The target is APOPT family protein CG14806, mitochondrial, from Calyptratae.

Target sequence: MFLMRNGTFRSKNLLRLYSIKEAQKVESYNEKPNPELIKQDYIGPPDKDSNIRPYVRCIPDNETPLAQILRLKRIEVETWNQNFWSKHNKRFYEEKEDFMKLHHQAGSTDISADEMSVFYKHFLDKNRKLHALYNLSCVPVFDD

Starting minibinder sequence: MKEKIIKYLRKQDSQTIIRVLLMIIMDNGGEFGLSESETKEIVEAMKDRLSDETYDLVLSIFD

This is the structural model for those sequences.
Amino acid sequence: MFLMRNGTFRSKNLLRLYSIKEAQKVESYNEKPNPELIKQDYIGPPDKDSNIRPYVRCIPDNETPLAQILRLKRIEVETWNQNFWSKHNKRFYEEKEDFMKLHHQAGSTDISADEMSVFYKHFLDKNRKLHALYNLSCVPVFDD
Amino acid sequence: MKEKIIKYLRKQDSQTIIRVLLMIIMDNGGEFGLSESETKEIVEAMKDRLSDETYDLVLSIFD
Repeated sequence: MFLMRNGTFRSKNLLRLYSIKEAQKVESYNEKPNPELIKQDYIGPPDKDSNIRPYVRCIPDNETPLAQILRLKRIEVETWNQNFWSKHNKRFYEEKEDFMKLHHQAGSTDISADEMSVFYKHFLDKNRKLHALYNLSCVPVFDD
Repeated sequence: MKEKIIKYLRKQDSQTIIRVLLMIIMDNGGEFGLSESETKEIVEAMKDRLSDETYDLVLSIFD
């Protein structure tokens, strides 16, 4: 089950229960543990590129074939999500730097909040369809 | 590269297809070395694997 970034799931009780149980069983780490050696799931600090806290998922003993498929799929999607936001954030900062560079090339030394808001609006508008598609990619695995 | 990606995607579920298409679109000719037209061809090859709504949304990115 994937949590949507902006909370688009319909059942609040299911999401709340899932989040509570996940938090109670998940320990924090500063150095990534070996997934083969841990007995429970761990969560790390926000990744510097994606700003998303990574999970390290334990491998249960006597895991059923279905549980294994679900665990591996969860890891695949978590990895993809890290990579997506890392790349999206890099694009944001690169375009922001280019915008500020063009401003300096035009002879301006200061960039006002109003001028920066033009950049932010343009970036959001340009990426509107990409974000809509991202939200579709986050639909729960079994919602077909 | 295009054909290799299409073969890979045809083996995947629709959610995985969407996620890979997102990464290819964001790459914009970098890691994959795909032109915009090659990327659009990959999307069009996935028409039968996506809902009509999802397919139209993906295509609209190229407008």

All structures and effects on binding are computed, not measured.

## Variant 1: R19I and D63Q

Binder Arg19, in helix 2, lies against target Trp80, forms hydrogen bonds with Trp80 and the Ser137 backbone, and sits near the like-charged Lys73. Binder Asp63 has no steady target contact. With R19I and D63Q, predicted affinity falls sharply. No reliable complex is modelled, and the loss of the arginine's contacts is the likelier cause, though neither change is isolated.

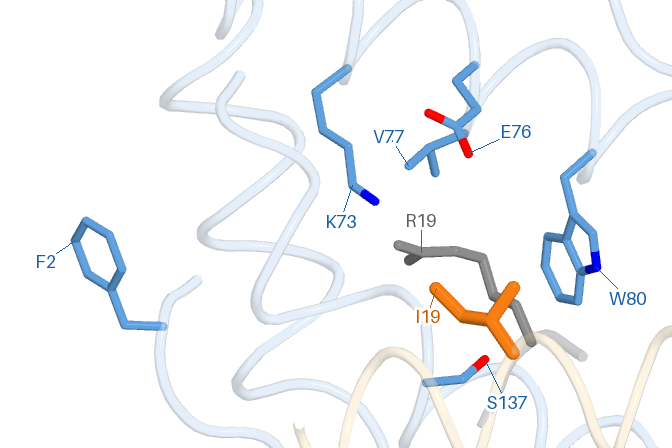
R19I near target Lys73, Trp80 and Ser137, with the old side chain gray, the new one orange and target residues blue. Throughout, dashed lines are the polar contacts of just the one model drawn; the description keeps to bonds found in a majority of the models.

## Variant 2: E31I and S60N

Binder loop residue Glu31 forms a salt bridge with target Lys87, while binder Ser60, in helix 4, touches target Lys129 and makes a backbone hydrogen bond to it. The double change scores far below the parent sequence. The binder's placement becomes uncertain, and disturbing either lysine contact could be responsible.

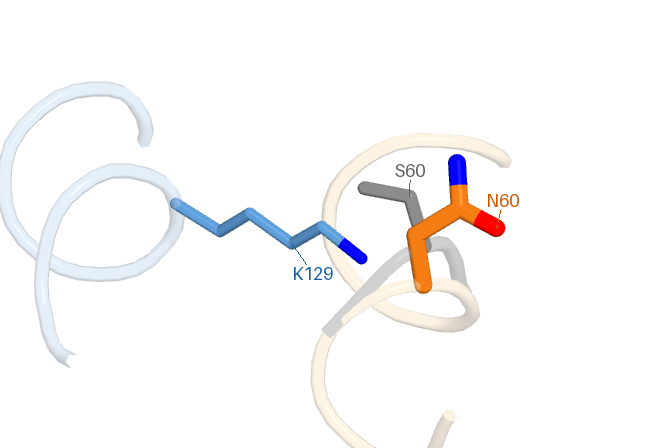
S60N beside target Lys129.

## Variant 3: S14K

Ser14, in binder helix 2, has no consistent partner on the target. S14K is predicted to diminish binding. No dependable pose emerges, and the contacts do not explain the loss.

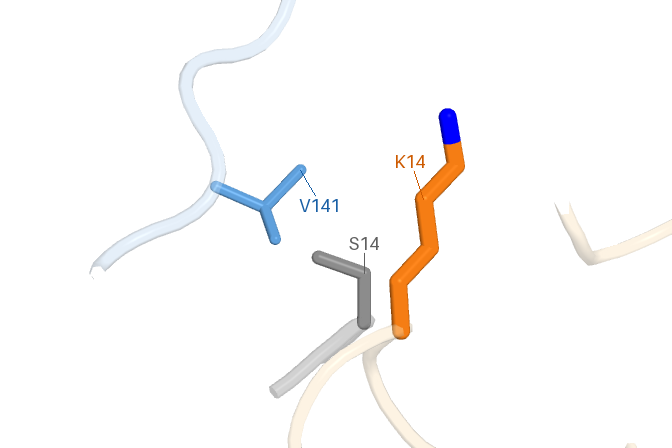
S14K with target Val141.

## Variant 4: D13N

D13N neutralizes a binder loop residue that forms a salt bridge with target Lys73. Predicted affinity falls steeply, and the binding mode is unresolved. Asparagine is nearly the same size as aspartate, which suggests that the charge is what matters.

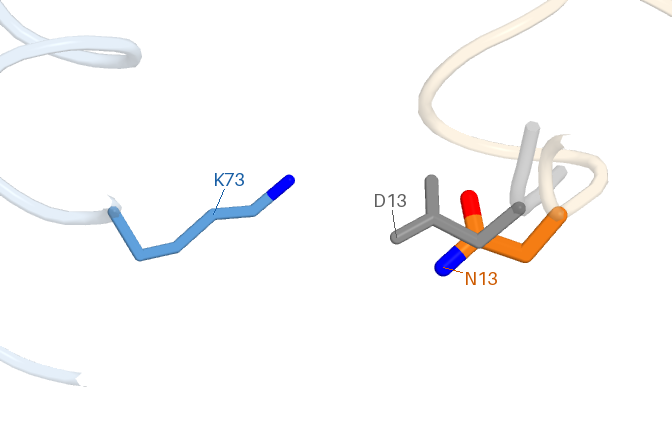
D13N beside target Lys73.

## Variant 5: L22Q and M23F

In binder helix 2, Leu22 nestles among target Trp80, Phe84, Leu130, Leu133 and Tyr134, and binder Met23 meets target Trp80, Asn83, Phe84 and Lys87. With both changes, the variant is expected to be a much weaker binder. It cannot be placed reliably, perhaps because of a polar amide in a hydrophobic site, a bulky ring next to it, or both.

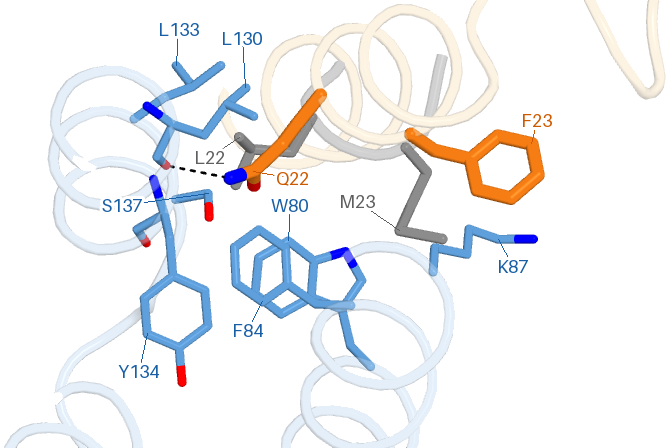
L22Q and M23F among target Trp80, Phe84, Lys87, Leu130, Leu133 and Tyr134.

## Variant 6: R19Y

R19Y puts an aromatic ring where binder Arg19 contacts target Trp80 and Ser137. The variant is far inferior by the score and has no well-defined pose. Tyrosine removes the like charge near target Lys73, but probably cannot reproduce arginine's flexible reach and hydrogen bonding.

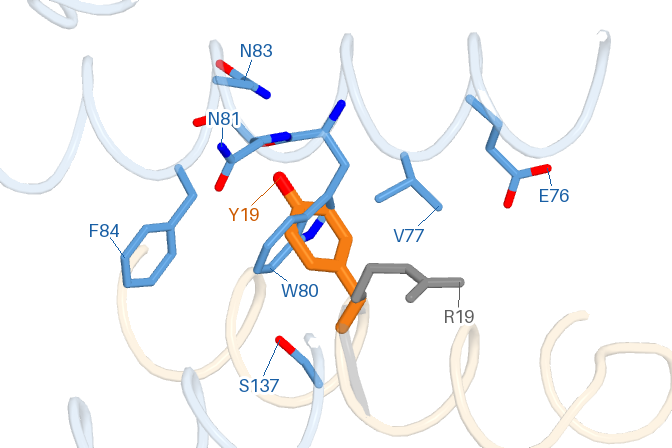
R19Y laid onto the parent's pose, with target Val77, Trp80, Phe84 and Ser137.

## Variant 7: M23F

Here M23F alone replaces the binder methionine lying along target Trp80, Asn83, Phe84 and Lys87. It is predicted to diminish binding greatly, leaving no trustworthy complex. This change is therefore harmful even without L22Q, possibly because a rigid ring cannot follow the surface as methionine does.

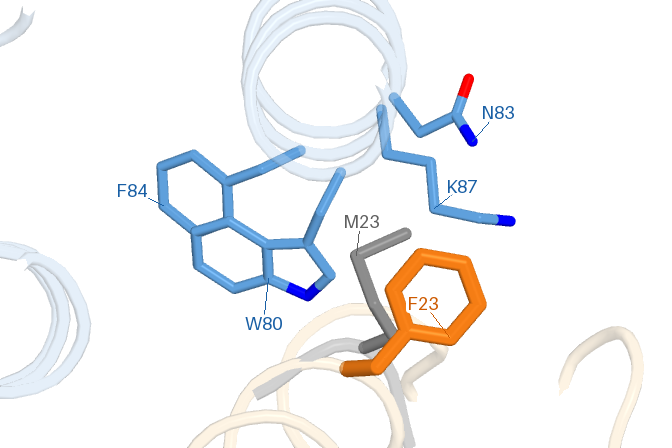
M23F with target Trp80, Asn83, Phe84 and Lys87.

## Variant 8: I24A

I24A shortens a residue of binder helix 2 that has no steady target contact. Predicted affinity rises markedly, and this variant becomes the parent sequence. Ala24 does not engage the target either, so the benefit may be indirect, perhaps arising from how the binder's helices fit together.

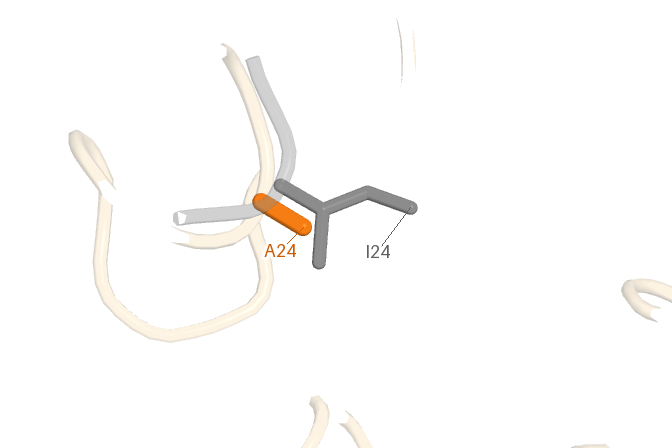
I24A, with no target residue close enough to be drawn.

## Variant 9: R19F and L57Y

Binder Arg19 contacts target Trp80 and Ser137, and binder Leu57, in helix 4, rests on target Lys129, Ala132 and Leu133. Making both aromatic gives a variant that scores far below the parent sequence. Its pose is uncertain; either ring might fit poorly, and their effects cannot be separated.

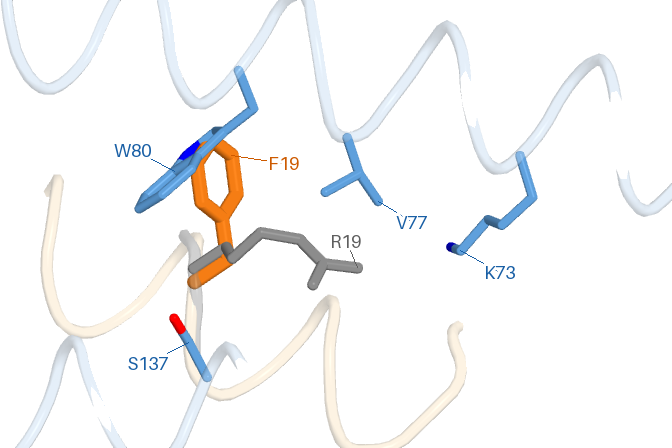
R19F laid onto the parent's pose, with target Lys73, Val77, Trp80 and Ser137.

## Variant 10: L57Q

L57Q introduces an amide where binder Leu57 covers target Lys129, Ala132 and Leu133. A much weaker binder is expected. Gln57 only grazes target Ala132 and Leu136, and binder Ile61 loses contact with target Lys129. A polar group seems ill suited to this largely nonpolar patch.

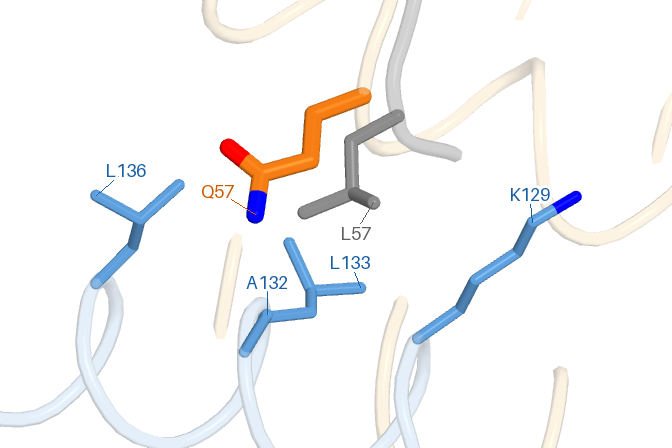
L57Q with target Lys129, Ala132, Leu133 and Leu136.

## Variant 11: L57F

L57F offers a larger hydrophobic group in place of the binder leucine on target Lys129, Ala132 and Leu133. Predicted affinity falls substantially. Phe57 keeps all of these partners, but binder Ser60 no longer rests against target Lys129, hinting that the ring disturbs the seating of helix 4.

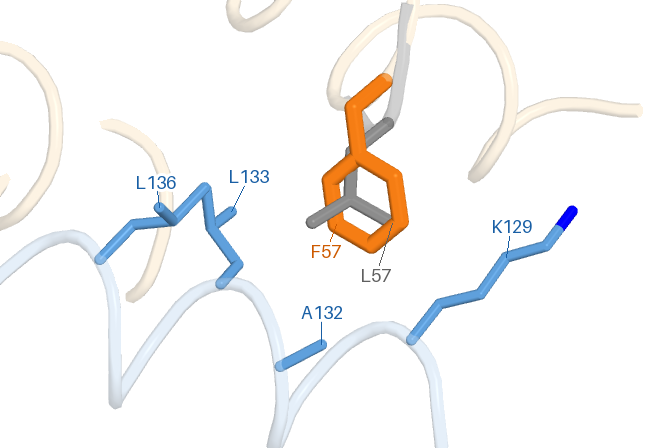
L57F beside target Lys129, Ala132, Leu133 and Leu136.

## Variant 12: L57M

L57M gives the binder an unbranched side chain where leucine meets target Lys129, Ala132 and Leu133. The variant is inferior by the score. Met57 retains only Leu133, binder Asp13 loses its salt bridge, and binder Leu22 parts from target Phe84 and Leu130. A new hydrogen bond from binder Gln15 to the target Leu136 backbone and a contact between binder Ile61 and target Leu130 apparently do not compensate. Leucine's shape seems to matter along with its hydrophobicity.

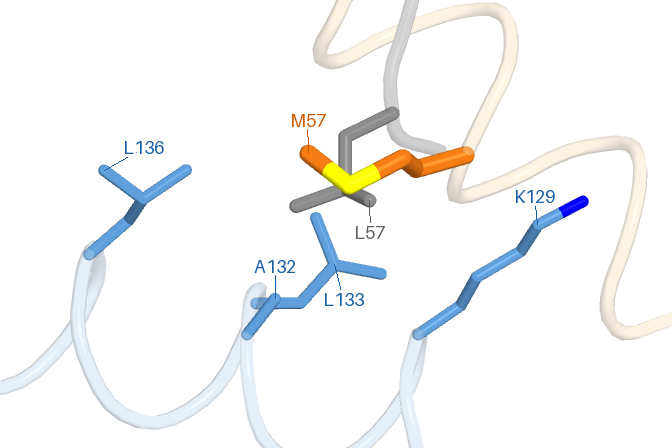
L57M near target Lys129, Ala132, Leu133 and Leu136.

## Variant 13: M26N

Met26, in binder helix 2, spans target Phe84, Lys87, His88 and Leu130. M26N is predicted to diminish binding severely. Asn26 still touches Phe84 and His88 and forms hydrogen bonds with target Arg91 and the Phe84 backbone, while binder Asp27 gains contact with target Lys87. These gains probably fail to replace methionine's longer nonpolar surface.

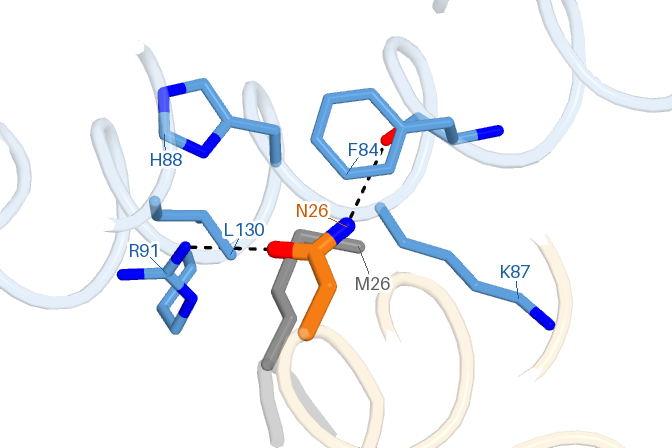
M26N with target Phe84, Lys87, His88, Arg91 and Leu130.

## Variant 14: L22S

L22S places a small polar residue where binder Leu22 sits among target Trp80, Phe84, Leu130, Leu133 and Tyr134. It scores far below the parent sequence, with no reliable binding geometry. Serine likely leaves this hydrophobic site unfilled.

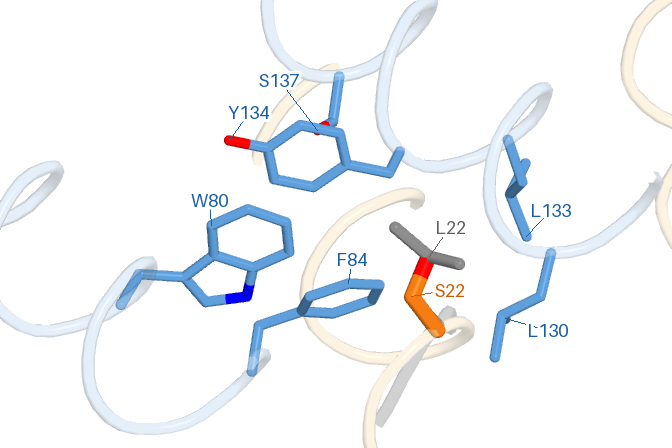
L22S among target Trp80, Phe84, Leu130, Leu133 and Tyr134.

## Variant 15: R19L

R19L swaps the binder arginine contacting target Trp80 and Ser137 for a shorter, nonpolar residue. Predicted affinity falls heavily, and the complex is poorly defined. As with the other replacements here, losing length and polar character may outweigh any relief of repulsion from target Lys73.

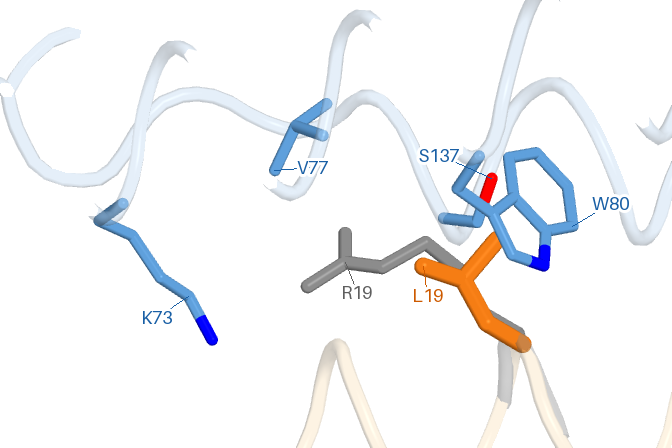
R19L laid onto the parent's pose, with target Lys73, Val77, Trp80 and Ser137.

## Variant 16: V58A

Val58, in binder helix 4, touches target Leu133. V58A is predicted to boost binding and joins I24A in the parent sequence. Ala58 keeps the contact, while binder Gln15 now meets target Ser137 and forms a hydrogen bond with the Leu136 backbone. The smaller side chain may let the binder settle more favorably.

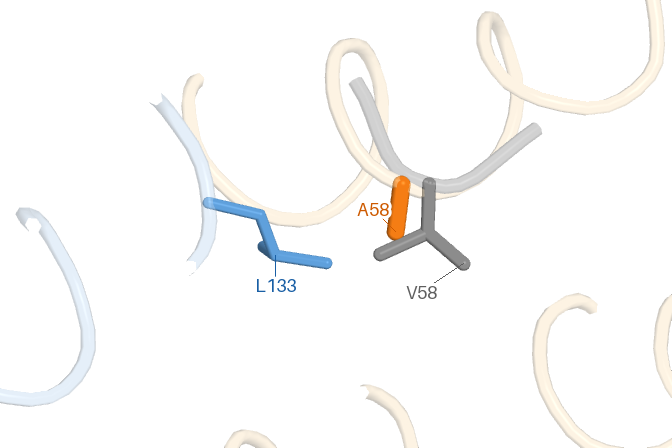
V58A beside target Leu133.

## Variant 17: F32Y

F32Y adds a hydroxyl to a binder loop residue without a steady target partner. The variant scores about level with the parent sequence and is not retained. Tyr32 also makes no lasting contact, consistent with the neutral result.

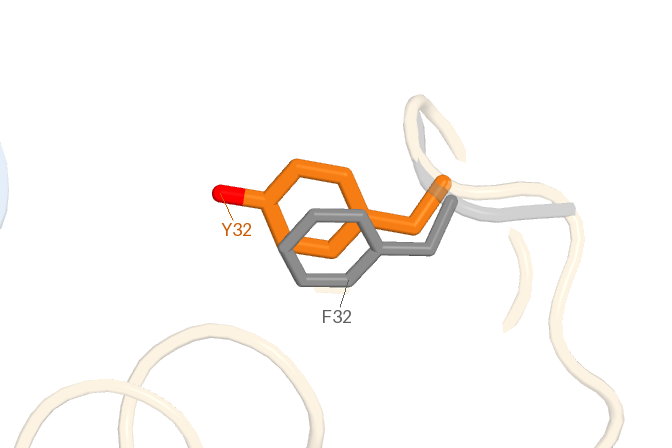
F32Y, with no target residue near enough to be shown.

## Variant 18: M26Q

Binder Met26 now lies against target Phe84, Lys87, His88 and Arg91. With M26Q, the design is expected to be a weaker binder. Gln26 forms a hydrogen bond with the Phe84 backbone but touches only Phe84 and Lys87. Binder Ile18 gains target Leu136, while binder Gln15 loses target Leu136 and Ser137. Even at a similar length, an amide appears to be a poor substitute for methionine.

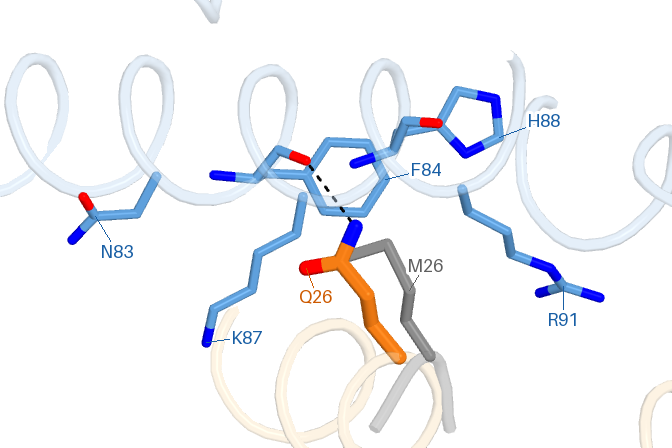
M26Q with target Asn83, Phe84, Lys87, His88 and Arg91.

## Variant 19: E44R and E53Q

Glu44, in binder helix 3, has no steady target contact, and Glu53, in binder helix 4, only brushes target Leu136. The double variant is superior by the score, and both changes are kept. Gln53 now rests on Leu136 and binder Ile61 gains target Leu133, while Arg44 has no steady target partner. A neutral amide may suit the neighboring leucine better than a carboxylate, but neither change is tested alone.

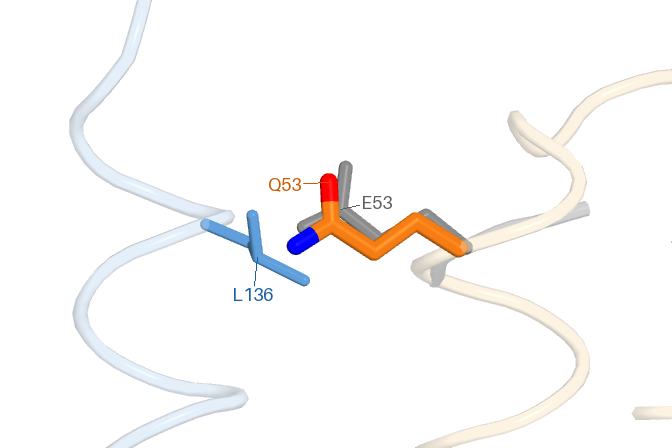
E53Q beside target Leu136.

## Final design

The best design is variant 19, carrying I24A, E44R, E53Q and V58A. It scores far above the starting sequence, and its interface is predicted with confidence.

Final sequence: MKEKIIKYLRKQDSQTIIRVLLMAIMDNGGEFGLSESETKEIVRAMKDRLSDQTYDLALSIFD

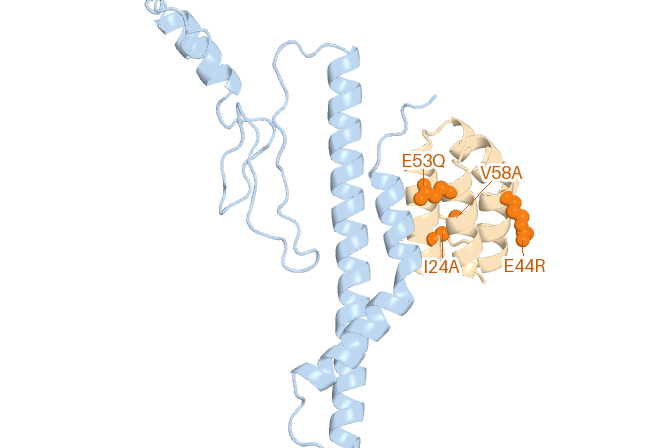
The final complex, with the target pale blue, the binder pale orange and side chains that differ from the start as orange spheres.

## What the target wants from a binder

The predictions favor a hydrophobic face on binder helix 2, with leucine at 22 and flexible methionines at 23 and 26 covering the target surface around Trp80, Phe84 and Leu130. On binder helix 4, they favor leucine at 57 against target Lys129, Ala132 and Leu133, supported by the binder's Ser60 and Ile61.

Around this core, the models prefer a negative charge at binder position 13 to pair with target Lys73, and arginine at 19 against target Trp80 despite the nearby positive charge. Target Lys87 has an acidic binder partner in both the starting design (Glu31) and the final one (Asp27).

The predictions disfavor polar residues at binder positions 22, 26 and 57, phenylalanine at 23 or 57, methionine at 57, hydrophobic or aromatic replacements at 19, and lysine at 14. The predicted gains come from keeping the core side chains and adjusting others: alanine at 24 and 58, and Arg44 together with Gln53.